Scientist: What is the target, and where is the site?

Colleague: A DNA-binding protein from Cryobacterium, possibly just one domain. The site is mostly helical, mixing hydrophobic and charged side chains.

Scientist: The target sequence is: MSNAEHGTDNDAGGSSTSPGTNEAGSTGTGGTQTGGTEAIVPVPHAAGQSSEQRARKAEQESRLQLLRSKAAVARSEVDAMAAMRLDPETLEDLLINATPSEAARLRKSEHAISERVAEARARADAAEAEYEQAVLDEFDEAER

Our starting binder, a nanobody, is: EVQLVESGGGLVQAGGSLRLSCVASGITLDGAFLAWYRQPPGNERDWVATILGSNTAYADSVKGRFTVSRDNAKNTLYLQMNSLEPEDTATYYCWDFERQIWGQGTLVTVSS

Here is the predicted structure of the unmutated complex.
């Protein structure tokens, strides 16, 4: 619970005066553009990041974006498959009017859909876990 | 190799009618457990109608307006849509419950 005083709103734009000048109380400069809710990562620079640092940051963002997108697609597949189930009233109406053979086929079909939903849920859980682990790995790397 | 191919979609005025077709290849539709679903723009697919043998069932929103039927000689499932409303605008899909396959869909747009 320490007070971490990082330039939360710091950013590139000519945010500060030259060091070594007098005590220009140059706090509160809006030059730290907001990228404002960007992760509160201390940025140790006023002049900007090296091109190598910018390339790494872009690569990290791209990787996390791909994993997040994969997880979102997987979760939407769960919803799409669950929507294929017949509601209970409709299922009952079909069963009442079905021959024994038709009823068996209907129950088998509904069971198969339930298995696909379970498999889709497992894939979504795995993709979400992969994304979460990647976020944790980036956090650990940034703290070094 | 099993395929379902929908057709018959298009633009129609409110109050109008359309008949959709779903032609199957690689399977016979006689006795098949089939359904129509629809996906309105920006929404999930919704069940519309089911046929199993001679039994049919319909979503409440389409009862009395839509009729599902099968022509075994043409190996085709039909959806007759009457009294169309703008809320019926969607991509319509044919579904085989037992083989768990979709067709590619056919777009129906109902203008007011």
């Amino acid at each position: 619970m320490s007070n971490a005083e990082h330039g939360t709103d710091n950013d590139a734009g000519g945010s500060s005066t030259s060091p070594g000048t007098n005590e220009a109380g140059s706090t509160g400069t809006g030059g730290t553009q907001t990228g404002g809710t960007e992760a509160i990562v201390p940025v140790p620079h006023a002049a900007g990041q090296s091109s190598e640092q910018r390339a790494r940051k872009a690569e990290q963002e791209s990787r996390l974006q791909l994993l997040r997108s994969k997880a979102a697609v997987a979760r939407s597949e769960v919803d799409a498959m669950a929507a294929m189930r017949l509601d209970p009233e409709t299922l009952e109406d079909l069963l009442i009017n079905a021959t024994p053979s038709e009823a068996a086929r209907l129950r088998k079909s509904e069971h198969a859909i339930s298995e696909r939903v379970a498999e889709a849920r497992a894939r979504a859980d795995a993709a979400e876990a992969e994304y979460e682990q990647a976020v944790l790995d980036e956090f650990d790397e940034a703290e070094r | 190799e099993v395929q379902l191919v929908e057709s018959g979609g298009g633009l129609v005025q409110a109050g109008g009618s359309l008949r959709l077709s779903c032609v199957a290849s690689g399977i016979t539709l006689d006795g098949a457990f089939l359904a129509w679903y629809r996906q309105p723009p920006g929404n999930e697919r919704d069940w519309v109608a089911t046929i199993l043998g001679s039994n049919t069932a319909y979503a409440d929103s389409v009862k009395g307006r839509f009729t599902v039927s099968r022509d075994n000689a043409k190996n085709t499932l039909y959806l007759q849509m009457n009294s169309l409303e703008p809320e019926d605008t969607a991509t319509y899909y044919c579904w085989d419950f037992e083989r768990q396959i979709w067709g590619q869909g056919t777009l129906v747009t109902v203008s007011s």

Colleague: Numbering is sequential along each chain, not by antibody convention. All structures and binding outcomes here are predicted rather than measured.

Scientist: In the binder's CDR2, Leu52 rests against target Glu102. What does p.Leu52Arg do?

Colleague: It is predicted to impair binding greatly. No reliable pose emerges, despite the potential charge pairing. Arginine may be too long or polar here.

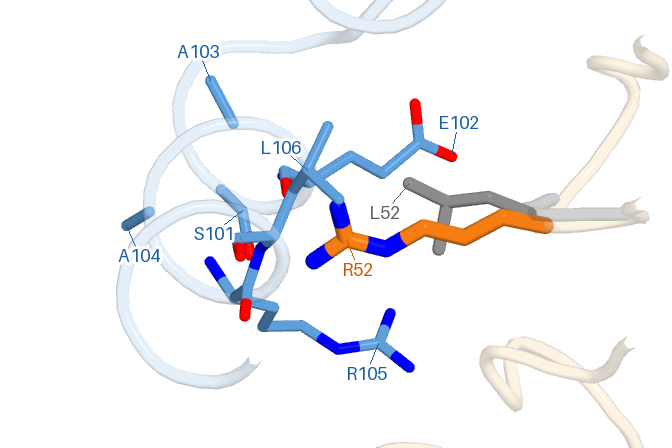
The mutation p.Leu52Arg overlaid on the template's pose near target Glu102 and Arg105, with the old side chain gray, the new orange and target residues blue. These views use one predicted model apiece and draw its polar contacts as dashes; the text counts only contacts that most of the models share.

Scientist: And p.Leu52Pro, at that same contact?

Colleague: This candidate is predicted to bind far worse, with no dependable placement. Proline may distort the backbone.

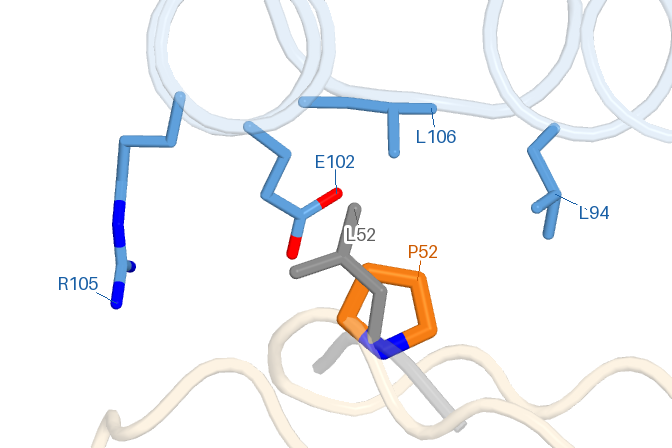
Binder p.Leu52Pro near target Leu94, Glu102 and Leu106.

Scientist: Binder Asn55 touches target Asn97 and hydrogen-bonds to its backbone. What about p.Asn55Asp?

Colleague: Predicted binding is worse, and the pose uncertain. Aspartate lacks the amide's hydrogen-bond donor, which may matter.

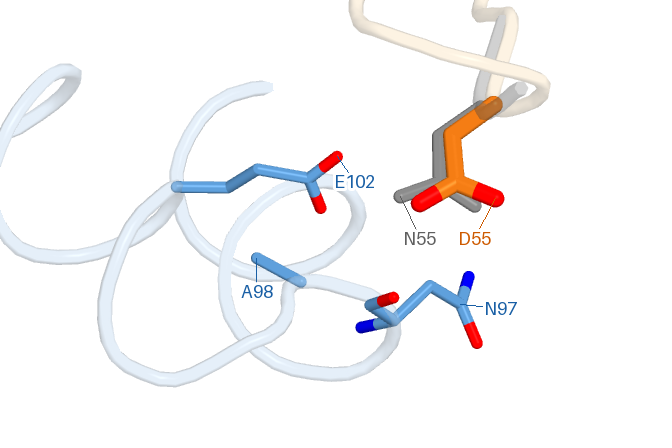
Binder p.Asn55Asp overlaid on the template's pose near target Asn97 and Glu102.

Scientist: Phe33 contacts target Leu106 and Ser109, while Ala57 meets target Leu94. Suppose we combine p.Phe33Ile and p.Ala57Glu?

Colleague: The pair is predicted to improve binding and becomes the template for further mutations. Ile33 meets target Arg105 and Leu106; Glu57 lies against target Asp93 and Leu94. Its longer reach may outweigh repulsion from Asp93, but neither mutation is isolated.

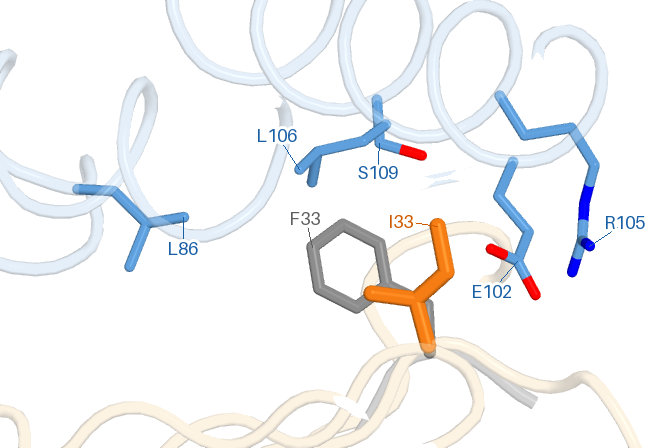
Binder p.Phe33Ile near target Arg105, Leu106 and Ser109.

Scientist: With Ile33 against target Arg105 and Leu106, how does p.Ile33Tyr fare?

Colleague: It is predicted to bind better and is kept. The ring contacts target Leu86, Leu106 and Ser109, and the hydroxyl hydrogen-bonds to Glu110. Tyrosine probably suits this hydrophobic patch with its acidic edge. Binder Asp30 also gains a backbone hydrogen bond to target Arg105.

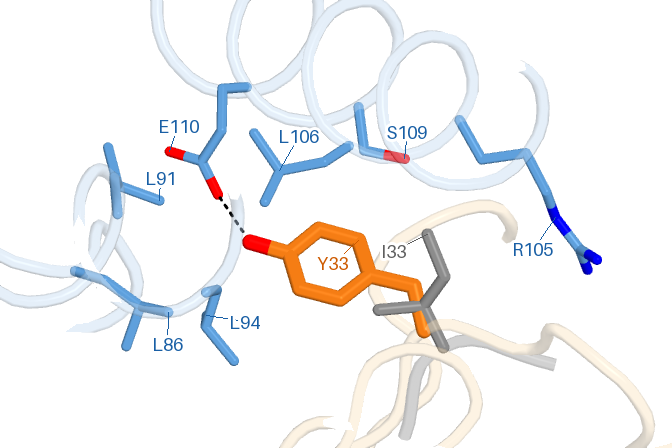
Binder p.Ile33Tyr near target Leu86, Leu106 and Glu110.

Scientist: Tyr33 holds those contacts, Thr56 grazes target Leu94, and Phe97 in CDR3 meets target Leu86. What of p.Tyr33Leu, p.Thr56Arg and p.Phe97Tyr?

Colleague: Together they are predicted to impair binding. Leu33 retains only target Leu106, Arg56 finds no stable partner, and Tyr97 still meets target Leu86. Losing Tyr33's contacts plausibly contributes.

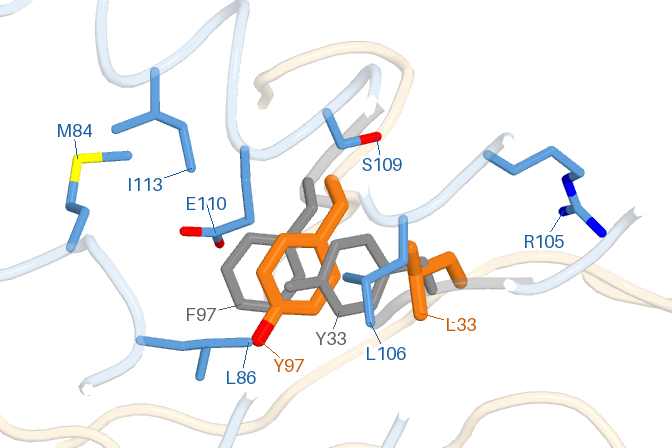
Binder p.Tyr33Leu and p.Phe97Tyr near target Leu86, Leu106 and Glu110.

Scientist: Asp30 bonds to target Arg105, Tyr33 to target Glu110, and Glu57 touches target Thr90, Asp93 and Leu94. How about p.Asp30Asn, p.Tyr33Phe and p.Glu57Ile?

Colleague: That candidate is predicted to bind worse. The pose shifts and both hydrogen bonds disappear, possibly explaining the decline. Ile57 keeps the same neighbours.

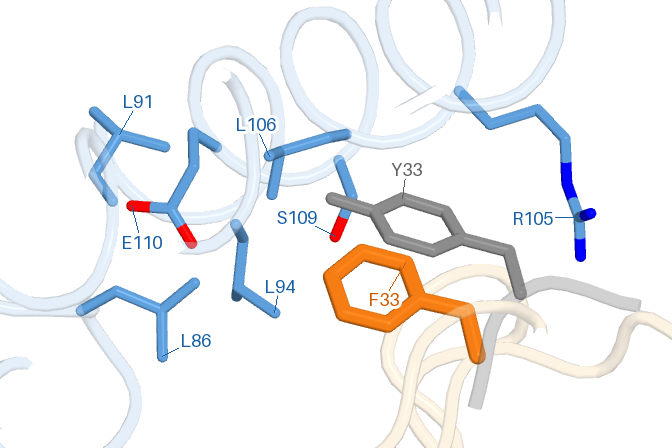
Binder p.Tyr33Phe near target Leu106, Ser109 and Glu110.

Scientist: Gly31's backbone bonds to target Arg105, Tyr33 still reaches target Glu110, and Phe97 touches target Leu86. What follows from p.Gly31Asn, p.Tyr33Ile and p.Phe97Arg?

Colleague: They are predicted to improve binding, and all three enter the template. Asn31 keeps the backbone bond, and Ile33 meets target Arg105 and Leu106. Arg97 lies along target Leu86, Leu106, Ser109 and Ile113, hydrogen-bonds to Ser109 and Met84's backbone, and forms a salt bridge with Glu110. Its long stem and charged tip may take over tyrosine's role, though the gain belongs to the combination.

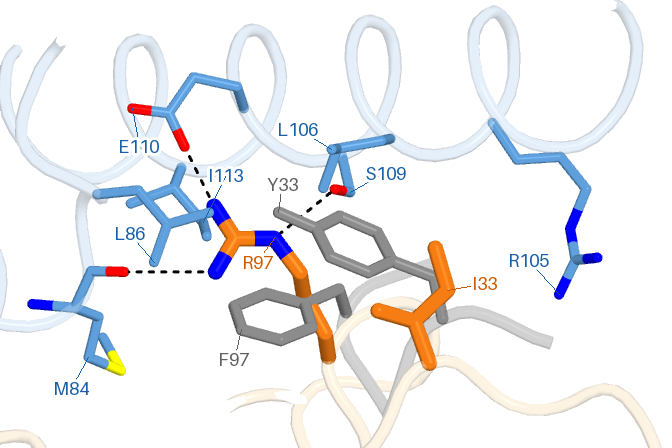
Binder p.Phe97Arg and p.Tyr33Ile near target Met84, Leu106 and Glu110.

Scientist: Asn55 now only brushes target Leu94 and Asn97, while Trp95 contacts target Met84 and Ile113. And p.Asn55His with p.Trp95Val?

Colleague: Predicted binding is essentially unchanged, so the template stays. His55 hydrogen-bonds to target Asn97; Val95 keeps target Met84 but loses Ile113. Gains and losses may cancel.

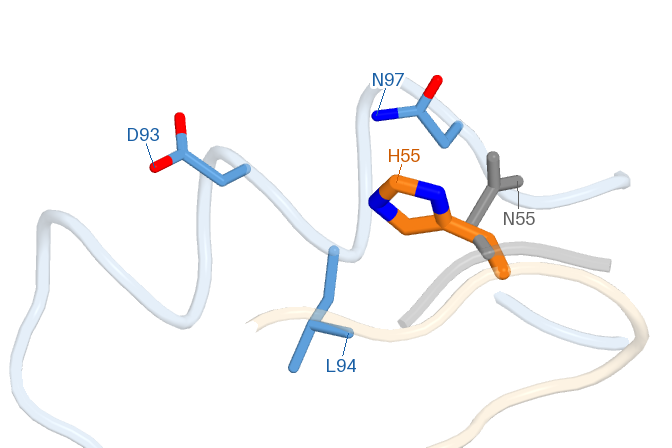
Binder p.Asn55His near target Leu94 and Asn97.

Scientist: Ala32 grazes target Arg105, Ile33 contacts target Arg105 and Leu106, and Gly53 skims target Glu102. What about p.Ala32Leu, p.Ile33Asn and p.Gly53Asp?

Colleague: They are predicted to impair binding severely. Leu32 adds little, Asn33 hydrogen-bonds to target Ser109, and Asp53 pairs with target Arg105 but sits against acidic Glu102. Lost hydrophobic packing and charge repulsion may outweigh the new bonds.

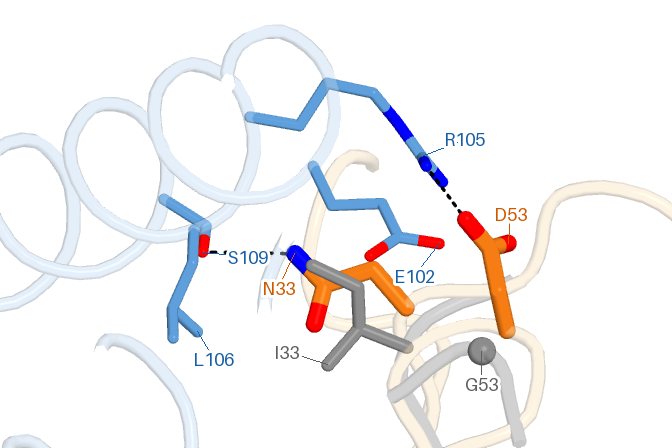
Binder p.Ile33Asn and p.Gly53Asp near target Glu102, Arg105 and Ser109.

Scientist: Consider p.Ile33Phe and p.Glu57Asp, where Ile33 meets target Arg105 and Leu106, and Glu57 spans target Thr90, Asp93 and Leu94.

Colleague: Worse binding is predicted. Phe33 touches only target Leu106, while Asp57 stops packing against target Asp93 yet remains near its charge. Less packing with continued repulsion could be responsible.

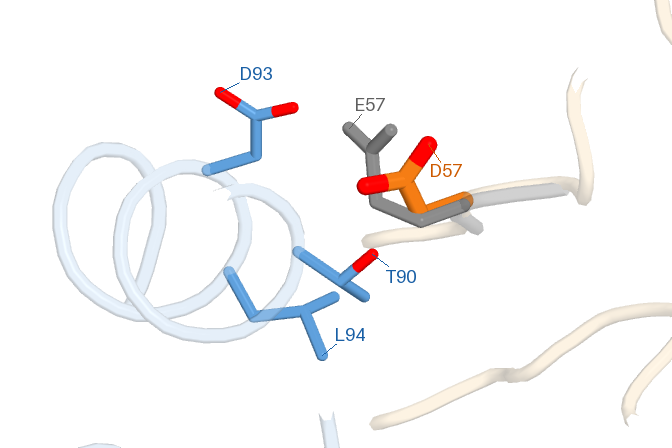
Binder p.Glu57Asp near target Thr90, Asp93 and Leu94.

Scientist: Trp95 covers target Met84 and Ile113, and Arg97 has its network around target Glu110. What do p.Trp95Leu and p.Arg97Val do?

Colleague: They are predicted to impair binding. Leu95 has no lasting contact, and Val97 merely brushes target Ser109. Both seem too short to replace what is lost.

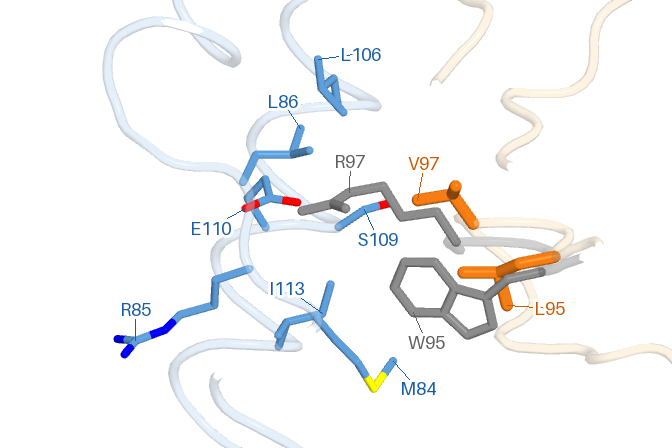
Binder p.Arg97Val and p.Trp95Leu near target Met84, Glu110 and Ile113.

Scientist: Gly53 hardly reaches target Glu102. How does p.Gly53Met compare?

Colleague: It is predicted to bind about equally and is not adopted. In a shifted pose, Met53's backbone and binder Ser54 bond to target Glu102, perhaps offset by losses such as Asn31's bond to target Arg105.

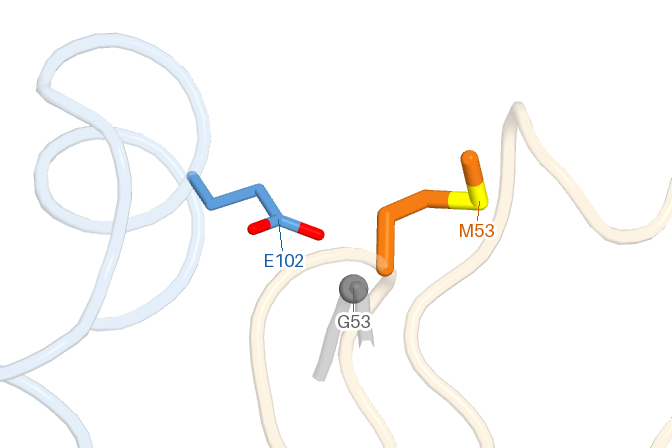
Binder p.Gly53Met beside target Glu102.

Scientist: Next to that lightly touching glycine, Leu52 now contacts target Leu94, Glu102 and Leu106. What of p.Leu52Ala with p.Gly53Leu?

Colleague: This candidate is predicted to bind much worse and has no trustworthy pose. That fits a need for leucine's shape at 52, although the added bulk at 53 could contribute.

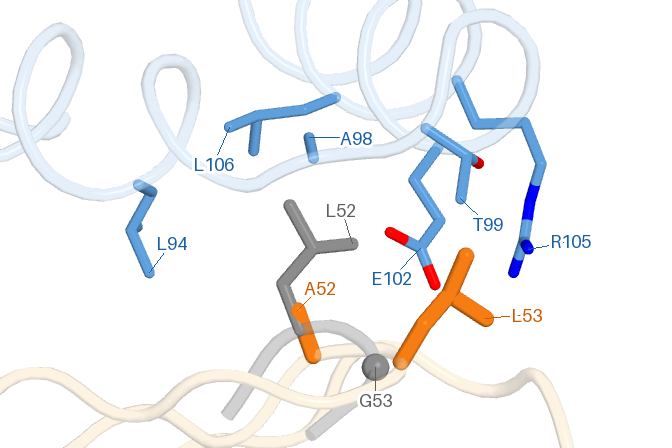
Binder p.Leu52Ala and p.Gly53Leu overlaid on the template's pose near target Leu94, Glu102 and Leu106.

Scientist: Arg97 and Glu98 form salt bridges with target Glu110 and Arg105, respectively. Suppose we make p.Arg97Leu and p.Glu98Trp?

Colleague: Predicted binding is sharply impaired, with no convincing placement. Removing both charge pairs is a likely cause.

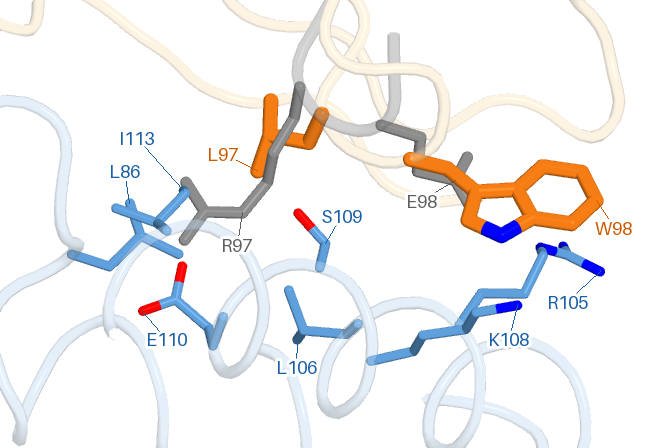
Binder p.Arg97Leu and p.Glu98Trp near target Arg105 and Glu110.

Scientist: Gln100 touches and hydrogen-bonds to target Arg116. And p.Gln100Ile?

Colleague: Predicted binding holds level, and the template stands. Ile100 rests against target Met84 and Arg116, so extra packing may compensate for the missing bond.

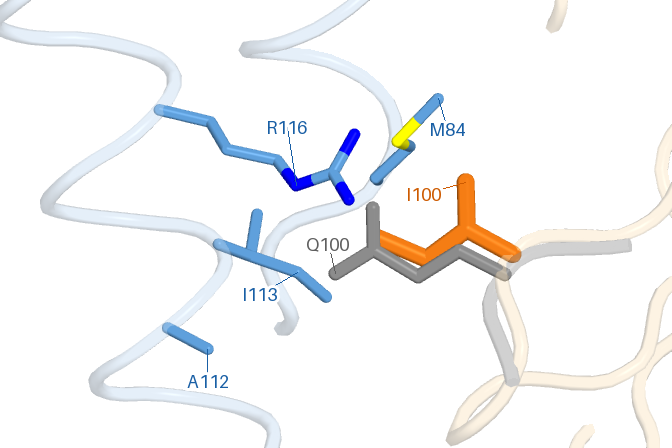
Binder p.Gln100Ile near target Met84 and Arg116.

Scientist: Asn31's backbone bonds to target Arg105, Thr50 meets target Leu94, and Arg97 links target Met84, Ser109 and Glu110. What about p.Asn31Gln, p.Thr50Phe and p.Arg97Leu?

Colleague: The combination is predicted to bind far worse. Gln31 keeps the bond and Phe50 adds target Leu86, but Leu97 only touches target Ser109 and Ile113. Losing arginine's polar interactions probably matters, though it is never replaced alone.

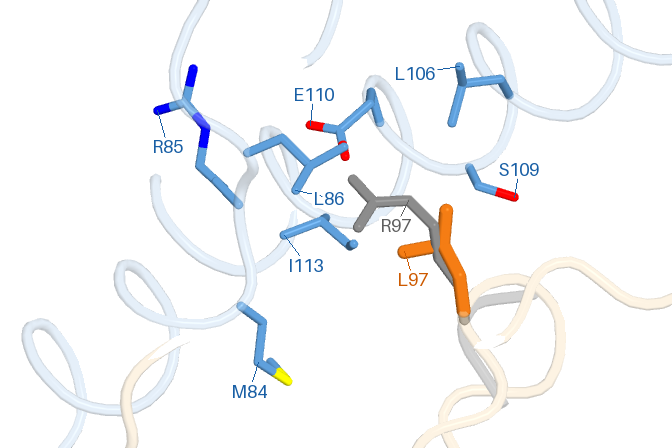
Binder p.Arg97Leu near target Ser109, Glu110 and Ile113.

Scientist: Which candidate is best overall?

Colleague: The one carrying p.Gly31Asn, p.Phe33Ile, p.Ala57Glu and p.Phe97Arg. It is predicted to bind far better than the start, with moderate confidence in its interface.

Its sequence is: EVQLVESGGGLVQAGGSLRLSCVASGITLDNAILAWYRQPPGNERDWVATILGSNTEYADSVKGRFTVSRDNAKNTLYLQMNSLEPEDTATYYCWDRERQIWGQGTLVTVSS

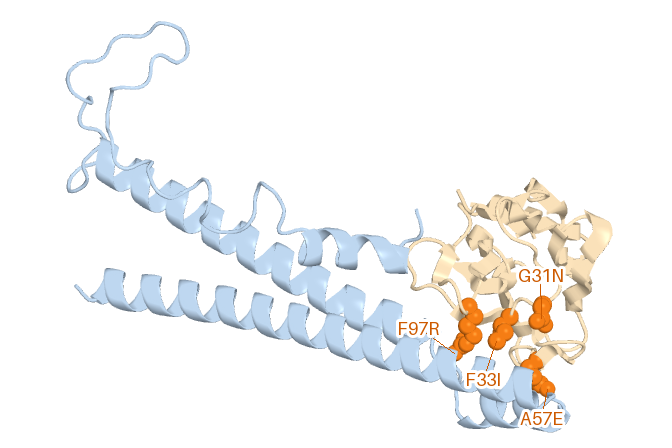
The final complex, target pale blue and binder pale orange, with side chains that differ from the start as orange spheres.

Scientist: What does this target want from a binder?

Colleague: The predictions favor hydrophobic packing bordered by matched charges. Binder Leu52 and Ile33 cover target Leu106, Thr50 and the long Glu57 meet target Leu94, Trp47 covers target Leu86, and Trp95 and Trp102 meet target Met84. They also favor a side chain that packs while bonding to target Glu110, as Tyr33 or Arg97 does, with Glu98 opposite target Arg105. Binder positions 53 and 100 tolerate some change. The predictions argue against replacing Leu52, putting aspartate at 55 and, judging from combined mutations, making 33 small and polar or trading Arg97 for a shorter hydrophobic residue.